How does a small protein hold on to a surface that mixes charged side chains, exposed strand backbone and small hydrophobic patches? Each asks for a different partner, and every polar group that gives up water needs something in return. That is the problem on our target, a bacterial YchJ-like middle NTF2-like domain-containing protein.

Here is the target: MSDCPCGSTRAFSECCEPIINGDVKADRAEALIRARYTAHTTGAMDFILATHHPSTRSDIDETATARWARESQWLGLEILSVEGGEATDTSARIEFIARYRDAARRRHTHHERGVFEKYHGQWYFRDAEVPDVNQFRRNAPKQGRNEVCACGSGKKYKKCCSTA

And here is the starting minibinder, 89 residues long: QKLKGYRVEVRGPEGEEDEDEDEDERVREIIITFEKPVPESELKEYKKLVREEFNLPPKQAAQMTRLKDGRVRMRALASGNRVREIEVQ

Predicted starting complex, target first:
Amino acid sequence: MSDCPCGSTRAFSECCEPIINGDVKADRAEALIRARYTAHTTGAMDFILATHHPSTRSDIDETATARWARESQWLGLEILSVEGGEATDTSARIEFIARYRDAARRRHTHHERGVFEKYHGQWYFRDAEVPDVNQFRRNAPKQGRNEVCACGSGKKYKKCCSTA
Amino acid sequence: QKLKGYRVEVRGPEGEEDEDEDEDERVREIIITFEKPVPESELKEYKKLVREEFNLPPKQAAQMTRLKDGRVRMRALASGNRVREIEVQ
């Protein structure tokens, strides 16, 4: 019994596999993004295409997507934030990182905000948005990270107190 | 079809020189500005051409903004490894 590639720490057979096989529908948007990530790791292209929202499905380059999934060594999924997407919601936004190694063995970070919609009672991936990476950095004072630490150590704040 | 007439600007997160982070995996912001106006009917094809020109993943998210003069700015995120490939081109 192997852990699910999505990083939930549940067995694959009890986490994403039933969703990918169509035995169970994702009951929330987060379950769908985990299953879609896992489908990339297993090459389950029918699931990836079928769970794309009908209004945007024709935009998918199926051949390129299958090649990307097949040629990548998938290293993990990290869910950064979830907005909406519970059973009673009709939309969701999930910011995530998928890490992979390409065919040339170089490491990459795929960072985006997925837009999800419920359509006829099922969750679909509809679109991707570009996150604001600079917003995260603006919440920490830039000068404070490079200023001498107030603790009196003589070290910069980012190397002294920011690591606590 | 070949993509022509653009400028590329690459940004990192502000104050980001954390010695423990892998620069090759660090996410960078790529901003592409096309030097001539792009008609609305061609935006989807331009997105495709950008992905091909810069060897981006087929599902690369891109934010398109139209400037006052009709030019289009495209914003995307890429890892450091991808950025170095872009700069070498």
């Amino acid at each position: 019994m192997s852990d699910c590639p999505c990083g939930s720490t549940r067995a694959f057979s009890e986490c994403c596999e039933p969703i990918i096989n169509g035995d169970v529908k994702a009951d929330r948007a987060e379950a769908l993004i985990r299953a879609r990530y896992t489908a990339h790791t297993t090459g389950a292209m029918d699931f990836i295409l079928a769970t794309h929202h009908p209004s945007t499905r024709s935009d998918i380059d199926e051949t390129a997507t299958a090649r990307w999934a097949r040629e990548s060594q998938w290293l993990g999924l990290e869910i950064l934030s979830v907005e909406g997407g519970e059973a009673t919601d009709t939309s969701a936004r999930i910011e995530f990182i998928a890490r992979y190694r390409d065919a040339a063995r170089r490491r990459h970070t795929h960072h985006e905000r997925g837009v999800f919609e419920k359509y006829h009672g099922q969750w679909y991936f509809r679109d991707a948005e570009v996150p604001d990476v600079n917003q995260f950095r603006r919440n920490a004072p830039k000068q404070g990270r490079n200023e001498v630490c107030a603790c009196g150590s003589g070290k910069k704040y980012k190397k002294c107190c920011s690591t606590a | 079809q070949k993509l022509k007439g653009y400028r590329v600007e690459v940004r990192g997160p502000e104050g980001e020189e954390d010695e423990d982070e892998d620069e090759d995996e660090r996410v960078r912001e790529i901003i592409i500005t096309f030097e001539k106006p792009v008609p609305e009917s061609e935006l989807k094809e331009y997105k495709k051409l950008v992905r091909e020109e810069f060897n981006l993943p087929p599902k690369q998210a891109a934010q398109m903004t139209r400037l006052k003069d009709g030019r289009v700015r495209m914003r995307a995120l890429a890892s450091g490894n991808r950025v170095r490939e872009i700069e070498v081109q």

Every structure is computed, and every verdict on binding comes from a prediction about the interface, with nothing measured. Replacements are always made on the best design so far, which I call the working design.

We begin by changing the binder with L77T. Leu77, on its fourth strand, rests against the target's His111, Val130, Pro131 and Val133. What follows for predicted binding is no net effect. Threonine keeps the Pro131 contact and, in a shifted pose, hydrogen-bonds to the backbone of His111, which may offset the lost packing. We keep leucine.

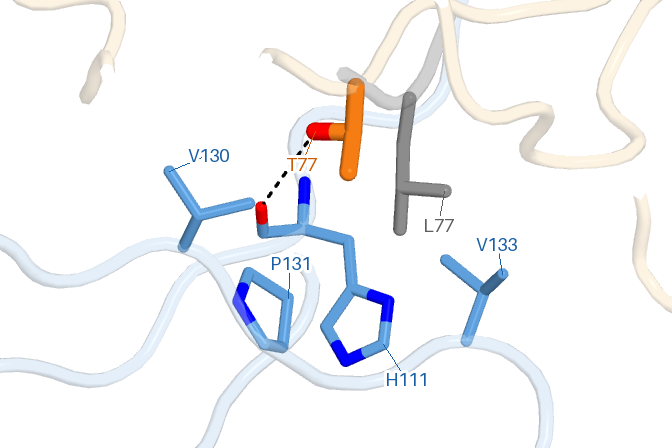
L77T beside target His111, Val130, Pro131 and Val133, with the old side chain gray, the new one orange and target residues blue. In every panel, a dashed line is a polar contact in that particular model; the text counts only contacts that most of the models share.

L77G removes that same side chain from the same patch altogether. The bottom line is much poorer predicted binding. No reliable pose emerges, so I can only infer that the position needs a side chain, for packing or to steady the strand.

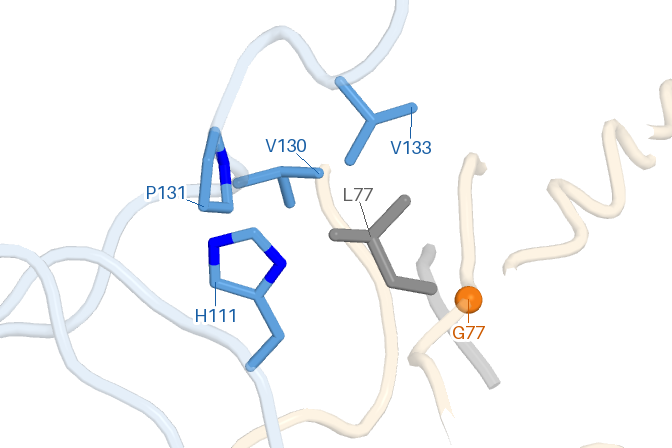
L77G laid onto the earlier pose, with target His111, Val130, Pro131 and Val133.

Now take A62M, at a binder loop alanine that just grazes the target's Val130. Set against the working design, its modelled binding is indistinguishable. The pose shifts, but methionine also only grazes Val130, so its extra length apparently finds little to hold. Alanine stays.

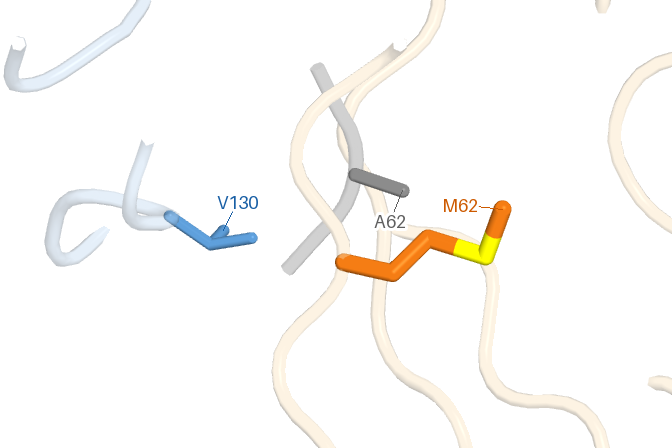
A62M beside target Val130.

The next design combines E16I, P57W and L77F. In the binder's loops, Glu16 has no steady partner and Pro57 lies against target Trp68, while Leu77 covers the patch around target Val130. Predicted binding worsens sharply, and there is no dependable pose. The two aromatic rings may crowd the interface, but we cannot assign the blame to any one replacement.

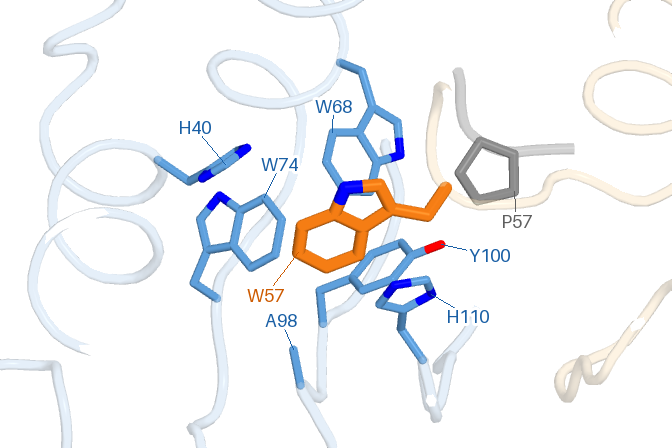
P57W among target residues including Trp68, Trp74, Tyr100 and His110.

Consider E17V, A61V and L77K together. Binder Glu17, in a loop, makes no lasting contact; Ala61, in another loop, sits against target Ala128 and Glu129; Leu77 is on its usual patch. The computed effect on binding, judged against the working design, is a large reduction. No pose can be trusted. Burying lysine's charge could be costly, as could branching at position 61, and this design cannot separate them.

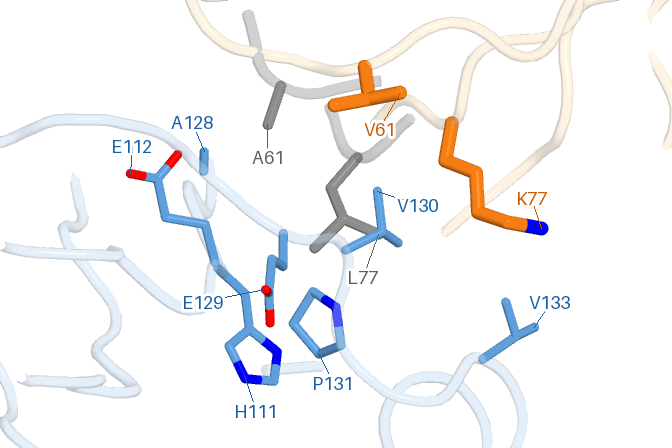
L77K and A61V with target residues including His111, Ala128, Glu129 and Val130.

What about P13S, E45K and R71K? The binder's loop residue Pro13 leans on target Arg137, while Glu45 in its first helix and Arg71 in its fourth strand have no regular partners. These replacements are expected to leave affinity intact. None of the new residues holds the target steadily, which suggests that the proline contact is dispensable. We remain with the starting sequence.

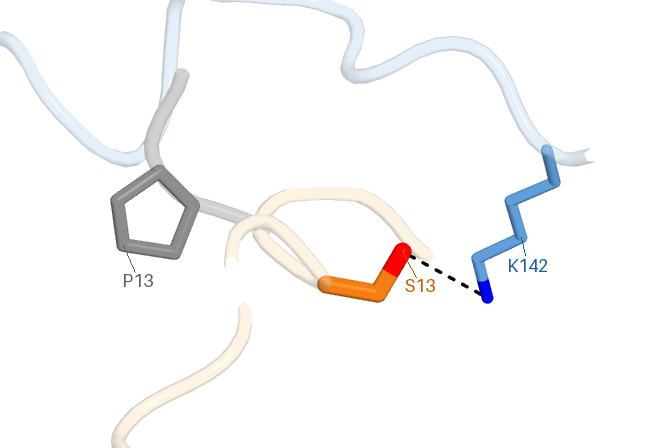
P13S with target Lys142, the old binder laid onto the new pose.

We now change the binder by A76L, at a fourth-strand alanine with no steady target contact. What follows for predicted binding is enhancement. Leu76 itself only brushes target Val130, but the pose moves: binder Pro13 meets target Phe136 and binder Glu29 meets target Val133, while binder Glu25 loses its salt bridge to target Arg107. The benefit is probably indirect, through how the binder sits. This becomes the working design.

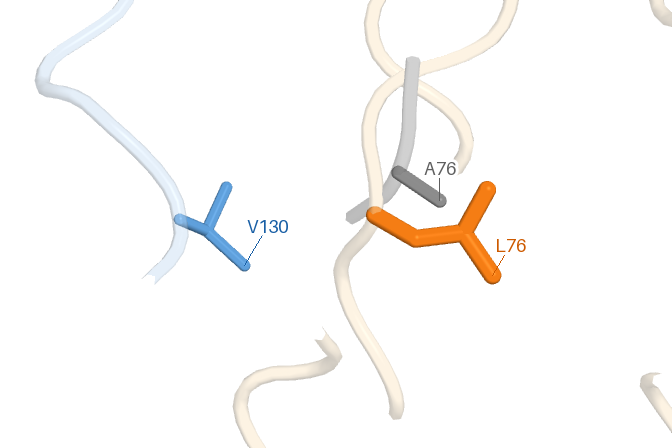
A76L beside target Val130.

R82P takes us to the binder's second helix, where Arg82 lies against target His108. The bottom line is far poorer computed binding. Proline hardly reaches His108, and binder Ser79 loses its hydrogen bond and packing there too. Proline has no backbone amide hydrogen to give a helix, so it may distort this whole corner.

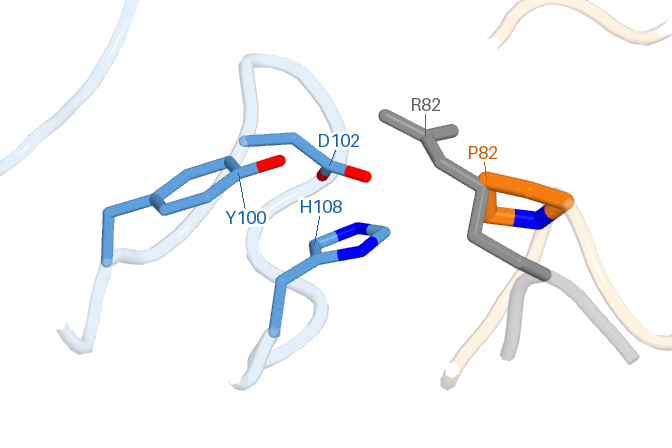
R82P with target Tyr100, Asp102 and His108.

With E25V we replace a binder loop glutamate whose backbone hydrogen-bonds to target Thr109. Set against the working design, the variant is indistinguishable in predicted binding. Valine keeps that bond and settles against target Arg107. A backbone interaction plausibly cares little which of these side chains it carries. We do not adopt the change here.

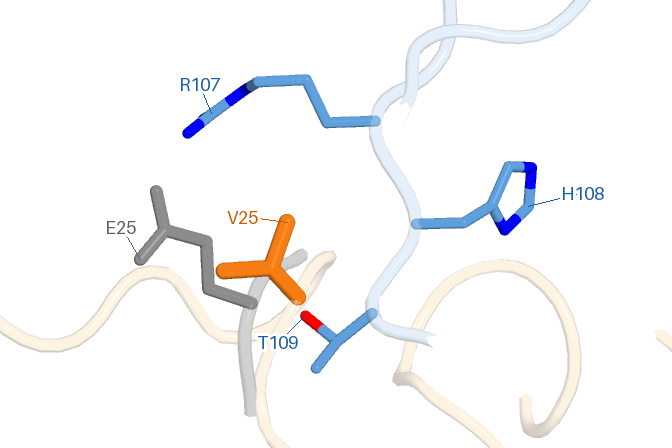
E25V with target Arg107, His108 and Thr109, the old binder laid onto the new pose.

Nearby come E21L, D24Y and V27I. In the binder's loop, Glu21 has no steady partner and Asp24 skims target Arg107; on its second strand, Val27 touches target Thr109 and Phe136. Modelled binding holds. Tyr24 hydrogen-bonds to target Glu78 and lies against a patch including Ile97 and Phe136, and Ile27 adds target His111. But binder Glu25 and Ser79 lose hydrogen bonds, so gains and losses may cancel. The working design stands.

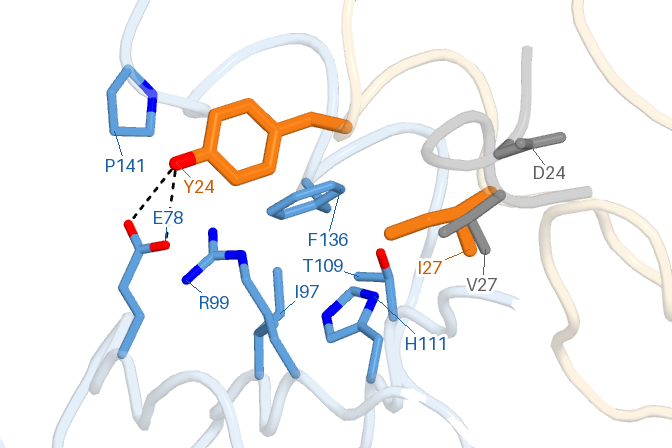
D24Y and V27I with target residues including Glu78, Ile97, His111 and Phe136, the old binder laid onto the new pose.

E14S alters a binder loop glutamate in glancing contact with target Arg137. Its predicted effect on binding, judged against the working design, is neutral. Serine makes an equally faint contact with target Arg138, so this position seems peripheral, and we leave it alone.

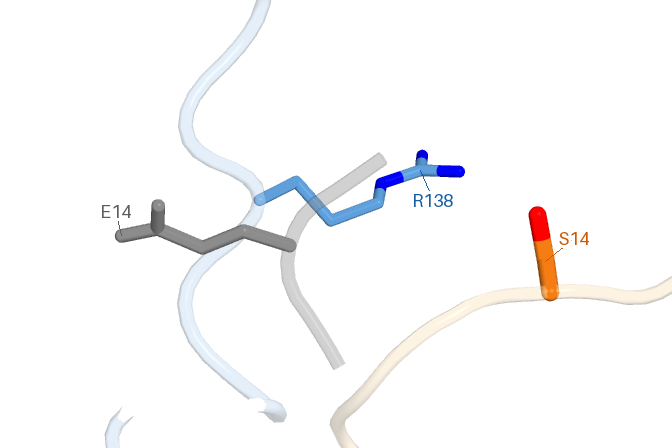
E14S with target Arg138, the old binder laid onto the new pose.

A62I, R75V and L77W surround target Val130. Binder Ala62 grazes it, Leu77 covers it, and Arg75, on the fourth strand, lies against it while hydrogen-bonding to the backbone of target Pro131. The combination is expected to lower affinity. Val75 loses that bond, Trp77 keeps only target Pro131 and Val133, and Ile62 remains marginal. A looser hold around Val130 is a likely cause, though no replacement is isolated.

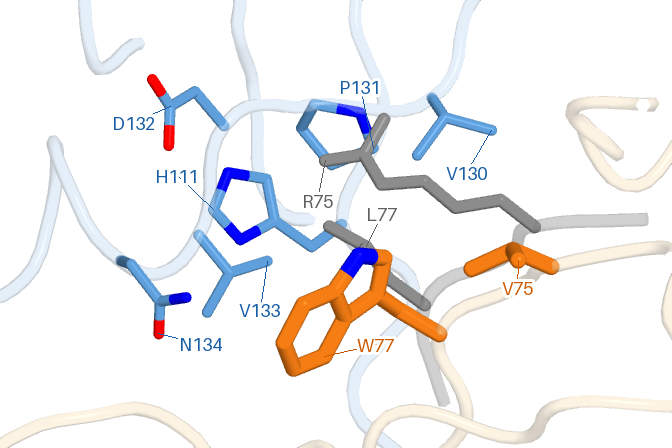
L77W and R75V with target residues including His111, Val130, Pro131 and Val133.

Next we change the binder by V27L, A61M and S79E. Val27 touches target Thr109 and Phe136; Ala61 fits against target Glu112, Ala128 and Glu129; Ser79, on the fourth strand, hydrogen-bonds to target His108. What follows for predicted binding is severe impairment. Met61 reaches more of the target, Leu27 finds target His111, and Glu79 bonds to the backbone of Thr109, yet binder Pro57 leaves target Trp68 and His110. Perhaps methionine levers its loop away, although the other replacements could contribute.

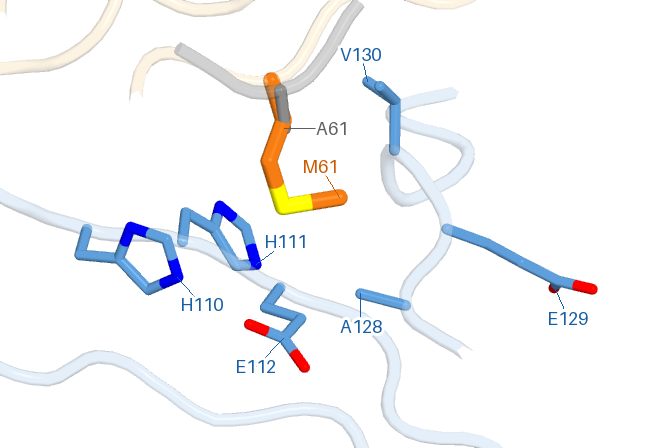
A61M with target residues including His110, Glu112, Ala128 and Val130, the old binder laid onto the new pose.

Now try K4L, A61V and E85L. The binder's loop residue Lys4 has no stable contact, Ala61 occupies the spot just described, and Glu85 in the second helix forms a salt bridge with target Arg106. The bottom line is much poorer predicted binding, without a credible pose. Leucine cannot make that bridge, and valine may crowd position 61; either could matter.

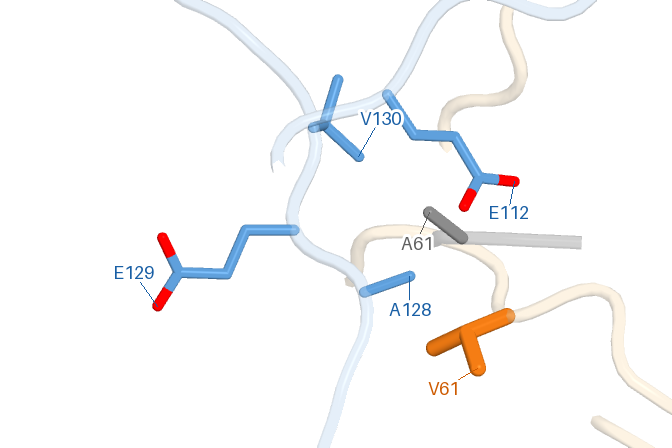
A61V laid onto the earlier pose, with target Glu112, Ala128, Glu129 and Val130.

Another design joins E14Q, E25P and R75A. Binder Glu14 skims target Arg137, while Glu25 and Arg75 hydrogen-bond to target Thr109 and Pro131 respectively. Computed binding worsens. Gln14 has no steady partner, Pro25 rests on target Arg107, and Ala75 scarcely reaches target Val130. Both hydrogen bonds are gone, along with others from binder Ser79 and Asn81, and new salt bridges from binder Asp24 apparently fail to compensate.

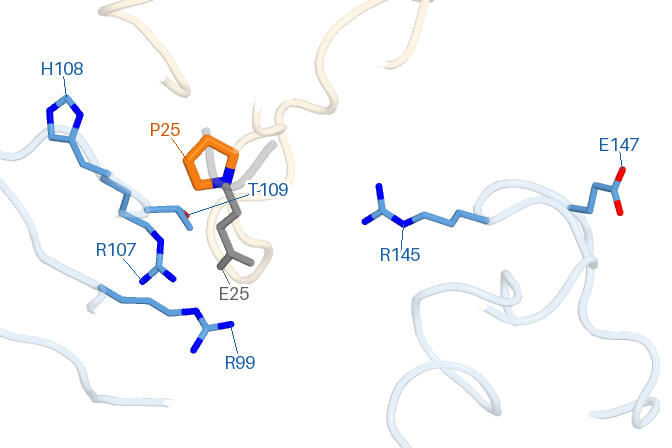
E25P with target residues including Arg99, Arg107, His108 and Thr109.

A61K changes only the binder alanine that sits against target Glu112, Ala128 and Glu129. Set against the working design, its predicted binding is far inferior, and no convincing pose appears. You might expect two glutamates to welcome a lysine. Taken with the valine and methionine designs, though, the result suggests that room matters more here than charge.

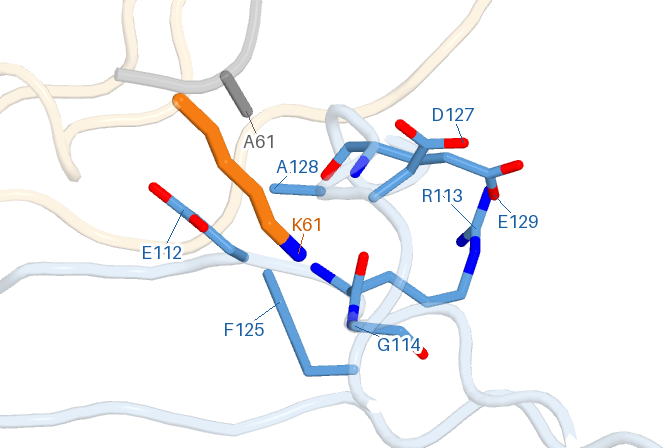
A61K laid onto the earlier pose, with target residues including Glu112, Asp127, Ala128 and Glu129.

E21I, E25V and K59G all fall in binder loops. Glu21 has no regular partner, Glu25 makes its backbone bond to target Thr109, and Lys59 brushes target His52 and Glu112. The predicted effect on binding, judged against the working design, is an improvement. Val25 keeps the bond and lies against target Arg107, which also gains a salt bridge from binder Asp24. Ile21 and Gly59 touch little, but binder Ala61 now reaches target Val130. Since E25V alone is neutral, the other replacements or the combination probably matter, perhaps with glycine letting its loop settle. All three enter the working design.

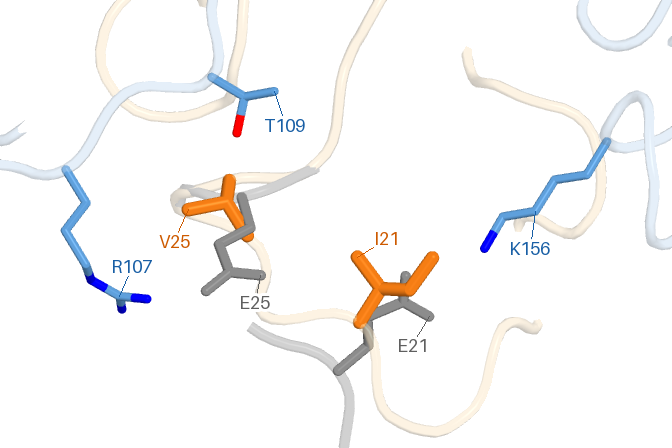
E25V and E21I with target Arg107, Thr109 and Lys156, the old binder laid onto the new pose.

Now consider I31F, A62I and V88A. Binder Ile31, on the second strand, and Val88, in the second helix, have no steady target contact, and Ala62 grazes target Val130. These replacements are expected to raise affinity. The new residues touch the target no more than the old ones, although the pose shifts and binder Gln60 meets target His110. The contacts do not really explain the gain; altered packing within the binder is one possibility. We carry all three forward.

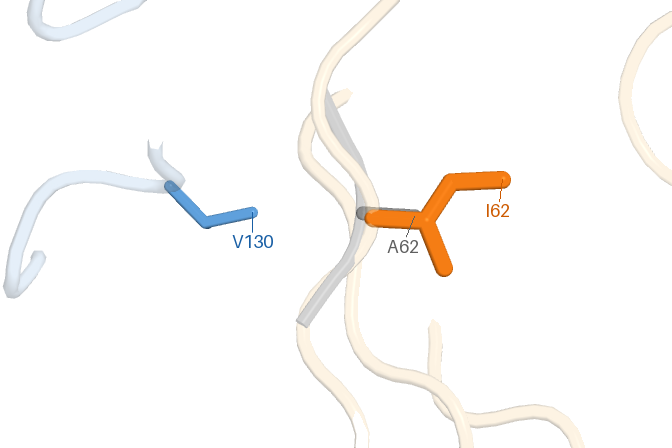
A62I beside target Val130.

That gives us the best design overall, which carries E21I, E25V, I31F, K59G, A62I, A76L and V88A and is predicted to bind far better than the start, with a confidently modelled interface.

Here is its sequence: QKLKGYRVEVRGPEGEEDEDIDEDVRVREIFITFEKPVPESELKEYKKLVREEFNLPPGQAIQMTRLKDGRVRMRLLASGNRVREIEAQ

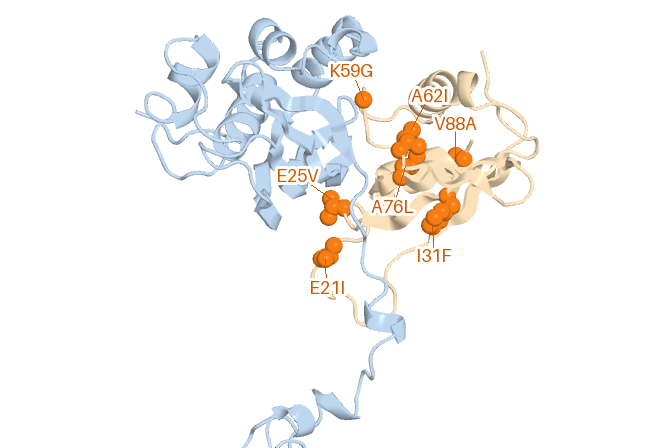
The whole final complex, with the target pale blue, the binder pale orange and side chains that differ from the start as orange spheres.

So what does this target want? The predictions favor a medium-sized side chain at binder position 77, with leucine covering target His111, Val130, Pro131 and Val133, and threonine tolerated. Beside it, they favor keeping Arg75, which can reach the backbone of target Pro131. They favor a small alanine at binder position 61, in a loop whose Pro57 and Pro58 lie against target Trp68. Along the target's stretch from Arg106 to Thr109, the favored binder offers backbone-mediated hydrogen bonds through Val25, Ser79 and Asn81, packing from Val27 and Arg82, and acidic partners for the target's arginines at positions 22, 24 and 85, though most of these are not tested singly.

The predictions argue against glycine at binder position 77, lysine at 61 and proline at 82 and, less directly, against other large residues at 61, aromatic or charged ones at 77 and short ones at 75. More contacts do not by themselves mean better predicted binding. The computed gains come from preserving the central contacts while changing residues that mostly touch the target little, probably adjusting how the binder sits.